Mutating a nanobody against a Bacillaceae IrrE N-terminal-like domain-containing protein

Target sequence: MQILIGRPDINRYMNALIDIVESMGGRVRLSTENRVSFKPDLTVTVPPVADQENLYALAHETGHLIDYIEGNLDYDMWISNRPYRINAEMKAWVNAYHLLKEMDAPLEEWEQHVQRKLFTYFQYEEVS

Starting nanobody: EVQLVESGGGLVQAGGSLRLSCVASGITDIALVMAWYRQPPGNERDWVATIFNGLTVYADSVKGRFTVSRDNAKNTLYLQMNSLEPEDTATYYCWDKGSSIWGQGTLVTVSS

The two are predicted to dock like this:
């Protein structure tokens, strides 16, 4: 169990996600300089701050890990093909929702979180 | 002290089935997150499956053929292995995240 700064209730949920990542042979890197990410070496990066935004973002990147390790995520296509990336992000949100439900985590800011992430995608569509 | 004891391994023909058990013994601990790993002869230990409450995740090579389950009343983790292939030959280990303890392993040999 790792110590995270912030809300103790969120800290518990984020540590549960860390446990899931580690059970699959992955690792979680705590970083104050980097945003949440998933890499094919099975590293998930998260800030050491326990809040709902980071909880949801960690769940999302854990969702990418699950897709990757199950053989459902082609990393090269994910980084190079926009329609593929969009589909992969949606699948990660579905996985994240299931993880959060399974741990009975608070979902009151889930809609806002997903809306913000989708808005970023639609900005690119609007430019084209 | 926490101990994990795997059992149920053996020799089975390709296409067959086998159920492995992992009994956790100790003072109080069943970790919320448990996993199965396997080590083929002469190779590194590979992840097979993870269980977290009702959520299960499987390695691509075993998905659809293996099922992990847990009986909390018996402190036992199960791995149901169906449609076994020679490539599934390995020593199978259970792993408890809470204690970071491995079992001694149970050998599964799948003959062609």
């Amino acid at each position: 169990m790792q110590i995270l700064i912030g809300r103790p209730d969120i800290n518990r949920y984020m540590n549960a996600l860390i446990d899931i990542v580690e059970s699959m042979g992955g690792r979680v890197r705590l970083s104050t300089e980097n945003r949440v990410s998933f890499k094919p070496d099975l590293t998930v990066t998260v800030p050491p701050v326990a809040d709902q935004e980071n909880l949801y973002a960690l769940a999302h990147e854990t969702g990418h890990l699950i897709d990757y390790i199950e053989g459902n995520l082609d990393y090269d296509m994910w980084i190079s093909n926009r329609p593929y990336r969009i589909n992969a992000e949606m699948k990660a949100w579905v996985n994240a929702y299931h993880l959060l439900k399974e741990m009975d985590a608070p979902l009151e800011e889930w809609e806002q979180h997903v809306q913000r992430k989708l808005f970023t995608y639609f900005q690119y569509e609007e430019v084209s | 002290e926490v101990q994990l004891v795997e059992s149920g391994g053996g020799l089975v023909q390709a296409g067959g089935s086998l159920r492995l058990s992992c009994v956790a013994s100790g003072i109080t601990d069943i970790a919320l997150v448990m996993a199965w790993y396997r080590q083929p002869p002469g190779n590194e230990r590979d992840w097979v499956a993870t269980i977290f409450n009702g959520l299960t995740v499987y390695a691509d090579s075993v998905k659809g053929r293996f099922t992990v389950s847990r009986d909390n009343a018996k402190n036992t983790l199960y791995l149901q292995m169906n449609s076994l292939e020679p490539e599934d030959t390995a020593t199978y280990y259970c792993w408890d995240k809470g204690s970071s303890i491995w079992g001694q392993g149970t050998l599964v040999t799948v003959s062609s």

The site on the IrrE-like target was mostly helical. Target Ser23 hydrogen-bonded to binder Tyr37, Trp47 and Thr50. Around it the target offered hydrophobic Ile20, Met24, Ile66, Leu99 and Met103, and acidic Asp19, Glu22, Glu70 and Glu102.

All structures and binding effects were computed, not measured. Numbering is sequential along each chain, with no antibody scheme, and every mutation was in the binder.

Step 1 was V33A+L55Q+V57L. Binder Val33 in CDR1 touched target Asp19 and Ile20. In CDR2, Leu55 touched target Leu99, and Val57 target Met24, Ile66 and Glu70. The model said the interface was greatly weakened, and gave no reliable pose. Lost hydrophobic contact at 33 or 55 may have contributed.

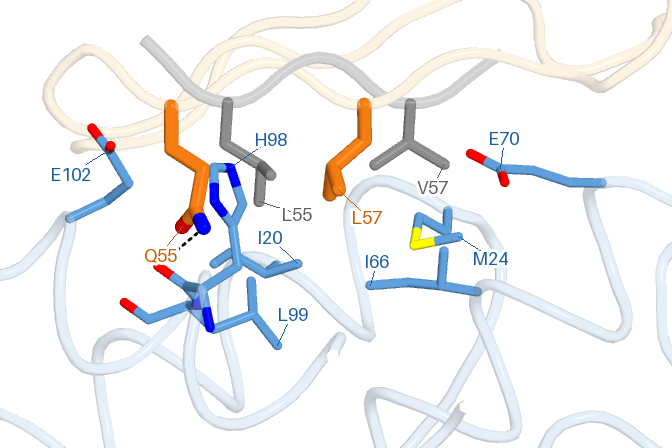
V57L and L55Q near target Met24, Ile66 and Leu99, with old side chains gray, new ones orange and target residues blue. Here and below, any dashes link polar atoms that lie close in one sampled model; the discussion ignores those that don't recur across predictions.

Step 2 was V33P+L55Q+Y58H, changing binder Val33 and Leu55 again, plus Tyr58, which grazed target Ile69 and Glu70. Following these mutations, predicted binding was far worse, with no dependable placement. Proline may have distorted CDR1, though its effect was not isolated.

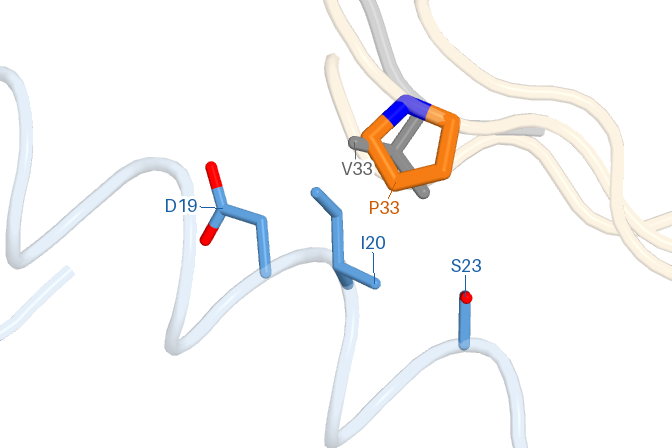
V33P beside target Asp19, Ile20 and Ser23.

Step 3, V33L+A35I, enlarged two CDR1 residues: Val33, against target Asp19 and Ile20, and Ala35, just reaching target Ser23. The pair made computed binding much worse and left the pose uncertain. There may have been little room against this helix.

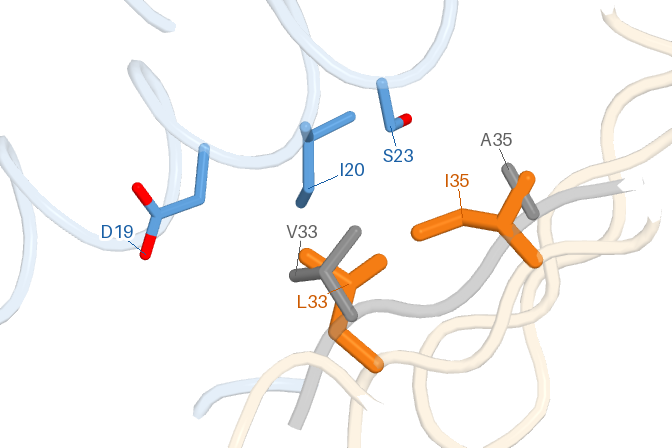
V33L and A35I facing target Asp19, Ile20 and Ser23.

Step 4 was T50I+G54L+V57P. Binder Thr50 hydrogen-bonded to target Ser23, the Gly54 backbone bonded to target Glu102, and Val57 covered target Met24 and Ile66. The variant was predicted to associate far less readily than the starting design. No convincing complex emerged; losing the hydroxyl or constraining the backbone could have been responsible.

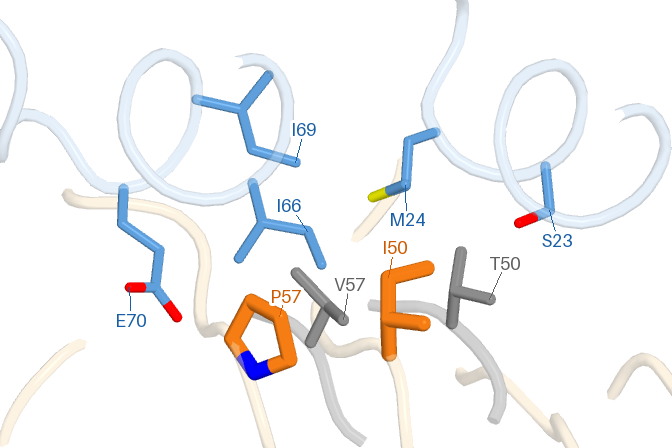
V57P and T50I near target Ser23, Met24 and Ile66.

Step 5 was V57L+K97R. Binder Val57 met target Met24, Ile66 and Glu70, while Lys97 in CDR3 formed salt bridges with target Asp19 and Glu22. The model said the interface was strengthened, and this became the working design. Leu57 kept both hydrophobic partners and no longer touched the glutamate, while Arg97 bridged only to target Asp19. Binder Leu55 also gained contact with target Glu102. The longer leucine perhaps fitted the hydrophobic patch better, but neither mutation could be credited alone.

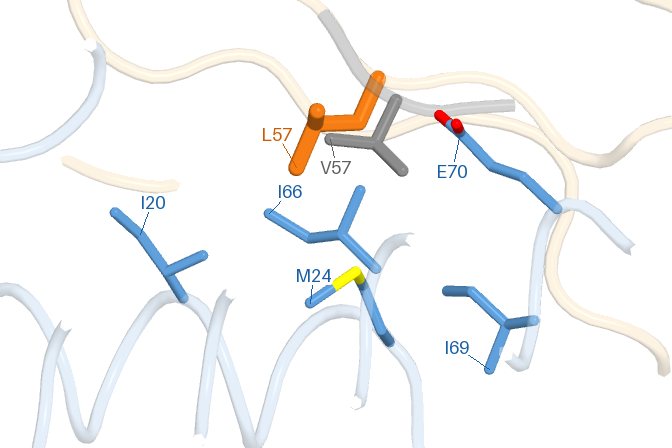
V57L among target Met24, Ile66 and Glu70.

Step 6 was T50D+G54A+L55R. Binder Thr50 bonded to target Ser23 and Gly54 to target Glu102, while Leu55 lay against target Leu99 and Glu102. After these mutations, the target was expected to be bound far worse than by the working design. The pose was unresolved, but placing charges at two packed positions was plausibly costly.

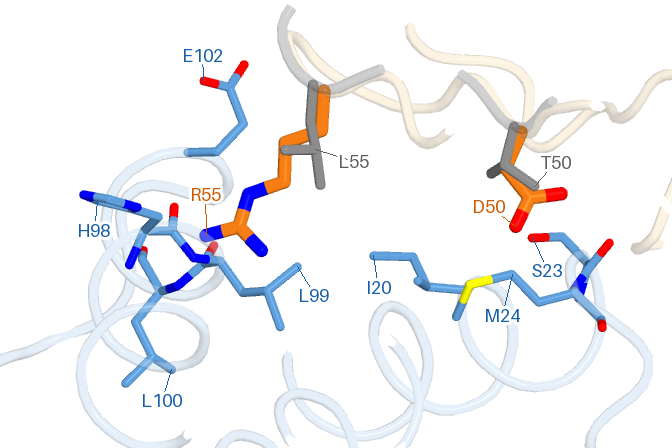
L55R and T50D laid onto the earlier pose, near target Ser23, Leu99 and Glu102.

Step 7 was F52L+L57I. Binder Phe52 in CDR2 rested on target Ile20, Glu102 and Met103, and Leu57 on target Met24 and Ile66. These conservative swaps sharply worsened predicted binding, leaving no trustworthy pose. Both preserved hydrophobicity, which suggested that shape mattered too.

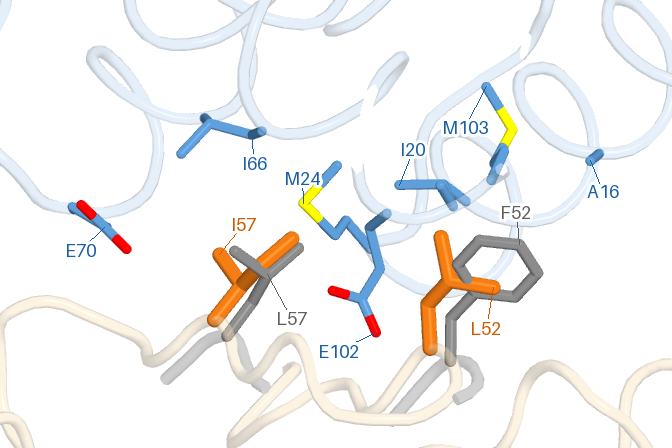
L57I and F52L near target Ile20, Met24, Ile66 and Met103.

Step 8, V33T+F52Y, put hydroxyls at two binder positions that touched target Ile20. The variant was computed to associate less readily. Thr33 lost that contact, and Tyr52 left target Glu102 and Met103 for Ala16. Binder Gly54 lost its backbone bond, and binder Asp60 came near the like charge of target Glu70. The surface around target Ile20 seemed to prefer nonpolar partners.

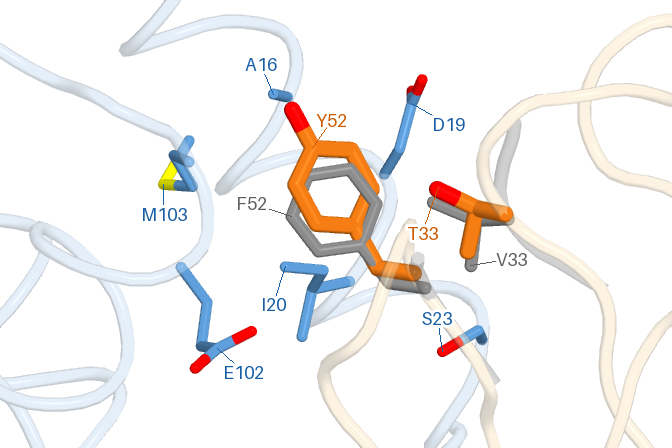
F52Y and V33T near target Ala16, Asp19 and Ile20.

Step 9 was T50L+L57F, replacing the binder threonine bonded to target Ser23 and the leucine on target Met24 and Ile66. The model reported a much weaker interface and could not place the nanobody reliably. Leucine could not supply the hydroxyl's bond, and phenylalanine may have been too bulky.

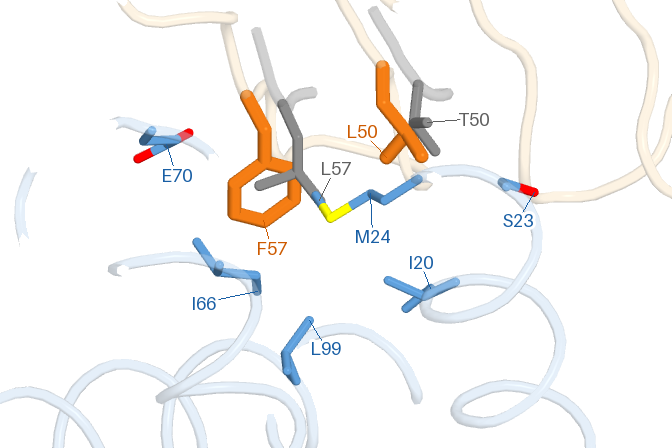
L57F and T50L near target Ser23, Met24 and Ile66.

Step 10 was G54S+L55I+G98T. Binder Gly54 held target Glu102 through its backbone, Leu55 touched target Leu99 and Glu102, and Gly98 in CDR3 had no steady contact. Following these mutations, the target was predicted to be bound better, and all three joined the working design. Ser54 kept the backbone bond and added a side-chain bond to the same glutamate. Ile55 kept the leucine's partners, Thr98 made no lasting contact, and binder Arg97 reached target Met1. The extra hydrogen bond was a plausible cause, though it was not tested separately.

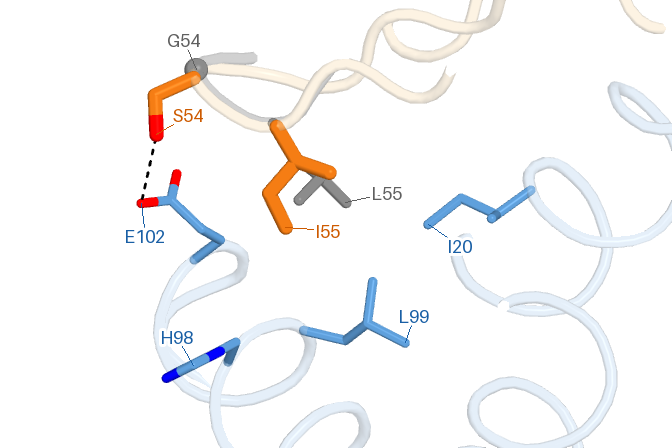
L55I and G54S beside target Leu99 and Glu102.

Step 11 was F52Y+S54R. Binder Phe52 sat on target Ile20, Glu102 and Met103, and Ser54 bonded to that glutamate. The pair greatly worsened modelled binding. Arg54 formed a salt bridge with target Asp104, and Tyr52 traded target Glu102 for Ala16. Binder Val33 lost target Ile20, while binder Ala35 and Tyr37 lost their packing against target Ser23. The new bridge apparently could not offset a loosened center.

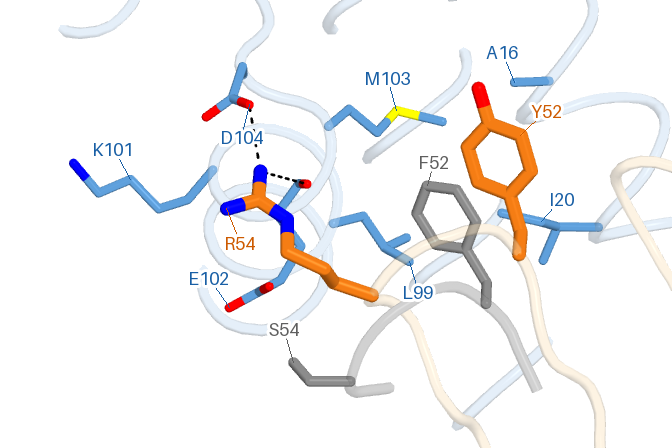
F52Y and S54R near target Ala16, Glu102 and Asp104.

Step 12 was L32S+S54R+T56L. Of these binder residues, only Ser54 had a steady partner, target Glu102. The variant was expected to associate far less readily. Arg54 made a salt bridge to that glutamate, but the serine's hydrogen bonds were gone and packing against target Ser23 thinned again, probably a poor exchange. The other two positions still made no steady contact.

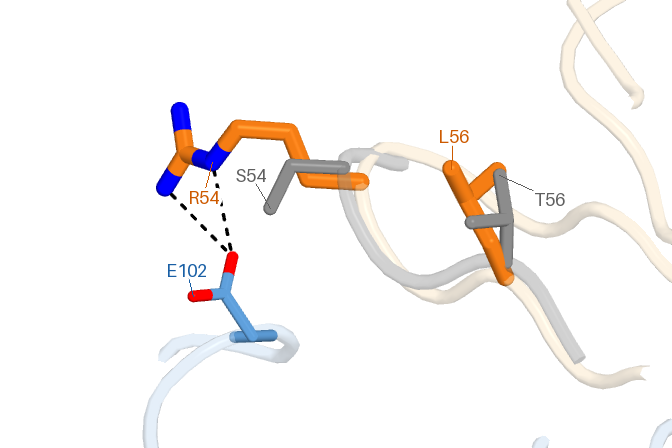
S54R and T56L with target Glu102.

Step 13 was L32S+F52Y+N53L. Binder Leu32 had no regular partner, Phe52 touched target Ile20, Glu102 and Met103, and Asn53 bonded to the backbone of target Glu102. The model said the interface was much weaker. Leu53 and Tyr52 both lost the glutamate, binder Ser54 lost its backbone bond, and packing against target Ser23 decreased. CDR2 had likely lost much of its anchoring.

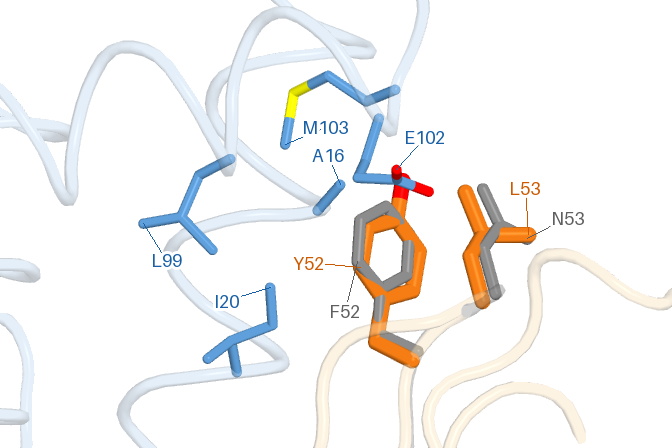
F52Y and N53L near target Ile20, Glu102 and Met103.

Step 14 was I30E+S54R+S100D. Binder Ser54 bonded to target Glu102, while binder Ile30 and Ser100 lacked steady contacts. Afterward, predicted binding was worse than for the working design. Arg54 kept the backbone bond and added a salt bridge to the glutamate, but binder Ala35 lost target Ser23 and binder Arg97 lost target Met1. Accommodating the long arginine may have shifted the nanobody.

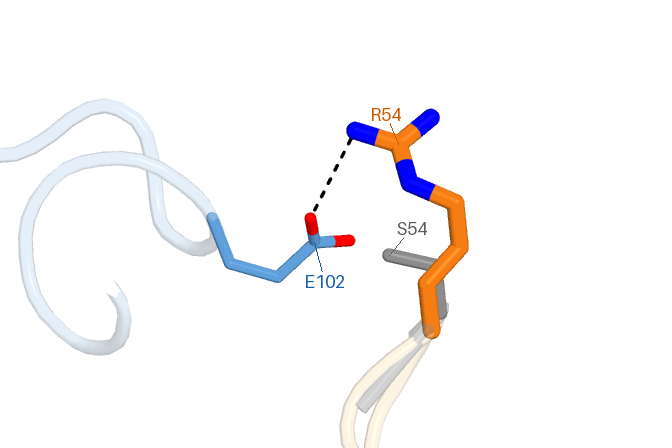
S54R beside target Glu102.

Step 15 was I55S+R97F. Binder Ile55 covered target Leu99 and Glu102, and Arg97 by now bridged both target Asp19 and Glu22. The combination made computed binding far worse, with no credible pose. Removing a hydrophobic contact and a complementary charge together was the likely cost.

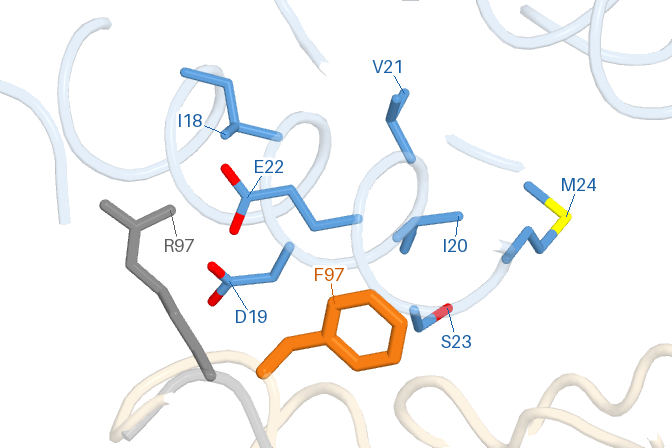
R97F laid onto the earlier pose, near target Asp19 and Glu22.

Step 16, F52Y+N53L+S54R, replaced three consecutive binder residues that touched target Glu102. The variant was predicted to associate far less readily. Tyr52 again reached target Ala16, Leu53 touched the glutamate without a hydrogen bond, and Arg54 formed a salt bridge with it. Binder Ala35 lost target Ser23. Charge pairing again seemed no substitute for short polar side chains.

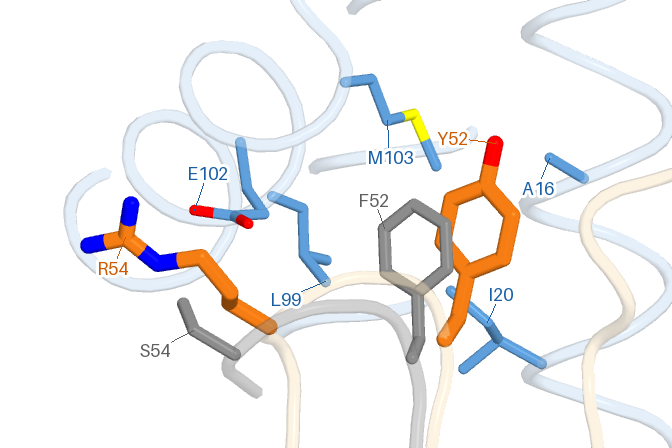
F52Y and S54R near target Ala16, Ile20 and Glu102.

Step 17 was A35Y+I55K+R97L. Binder Ala35 sat against target Ser23, Ile55 against target Leu99 and Glu102, and Arg97 paired with target Asp19 and Glu22. The model indicated a greatly weakened interface and settled on no reliable pose. Crowding at 35, added charge at 55 and lost charge at 97 were all possible causes.

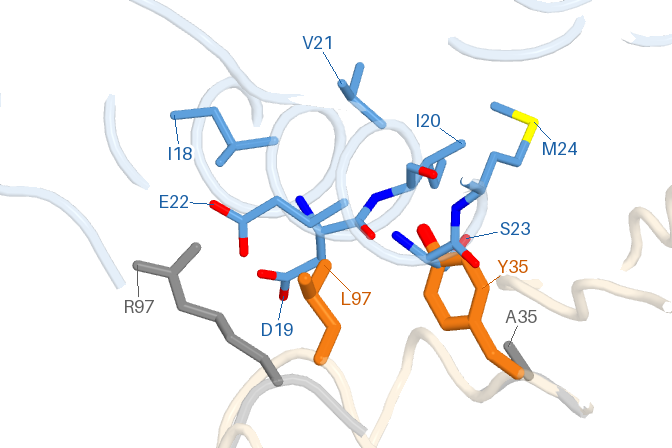
R97L and A35Y laid onto the earlier pose, near target Asp19, Glu22 and Ser23.

The best design carried G54S+L55I+V57L+K97R+G98T, from steps 5 and 10. It was predicted to bind far better than the start, with moderate confidence in the modelled interface.

Final nanobody: EVQLVESGGGLVQAGGSLRLSCVASGITDIALVMAWYRQPPGNERDWVATIFNSITLYADSVKGRFTVSRDNAKNTLYLQMNSLEPEDTATYYCWDRTSSIWGQGTLVTVSS

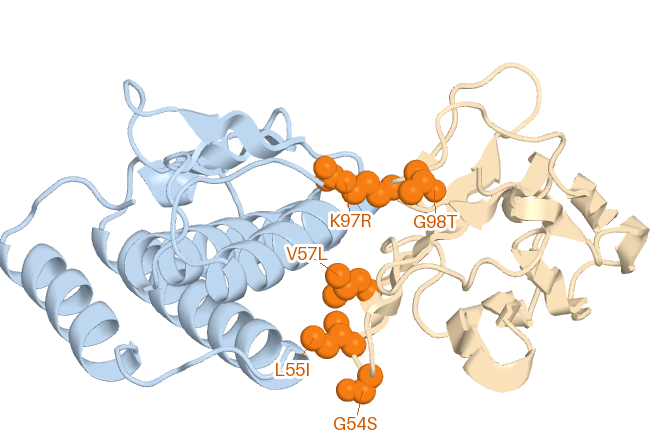
The final complex, with the target pale blue, the binder pale orange and side chains changed from the start as orange spheres.

The predictions favored a close fit around target Ser23, with a small binder Ala35 and hydrogen bonds from binder Tyr37, Trp47 and Thr50. Around this they favored nonpolar binder side chains: Val33 and Phe52 on target Ile20, Ile55 on target Leu99, and Leu57 on target Met24 and Ile66. Target Asp19 and Glu22 suited a positive charge at binder 97, and target Glu70 paired with binder Lys63, whereas target Glu102 was best served by hydrogen bonds from binder Asn53 and Ser54.

The predictions disfavored variants with bulk at binder 35, tyrosine at 52, arginine at 54, polar or charged residues at 55, hydrophobic residues at 97, or replacements of Val33, Thr50 or Asn53. Because the mutations always came in groups, these preferences remained inferences.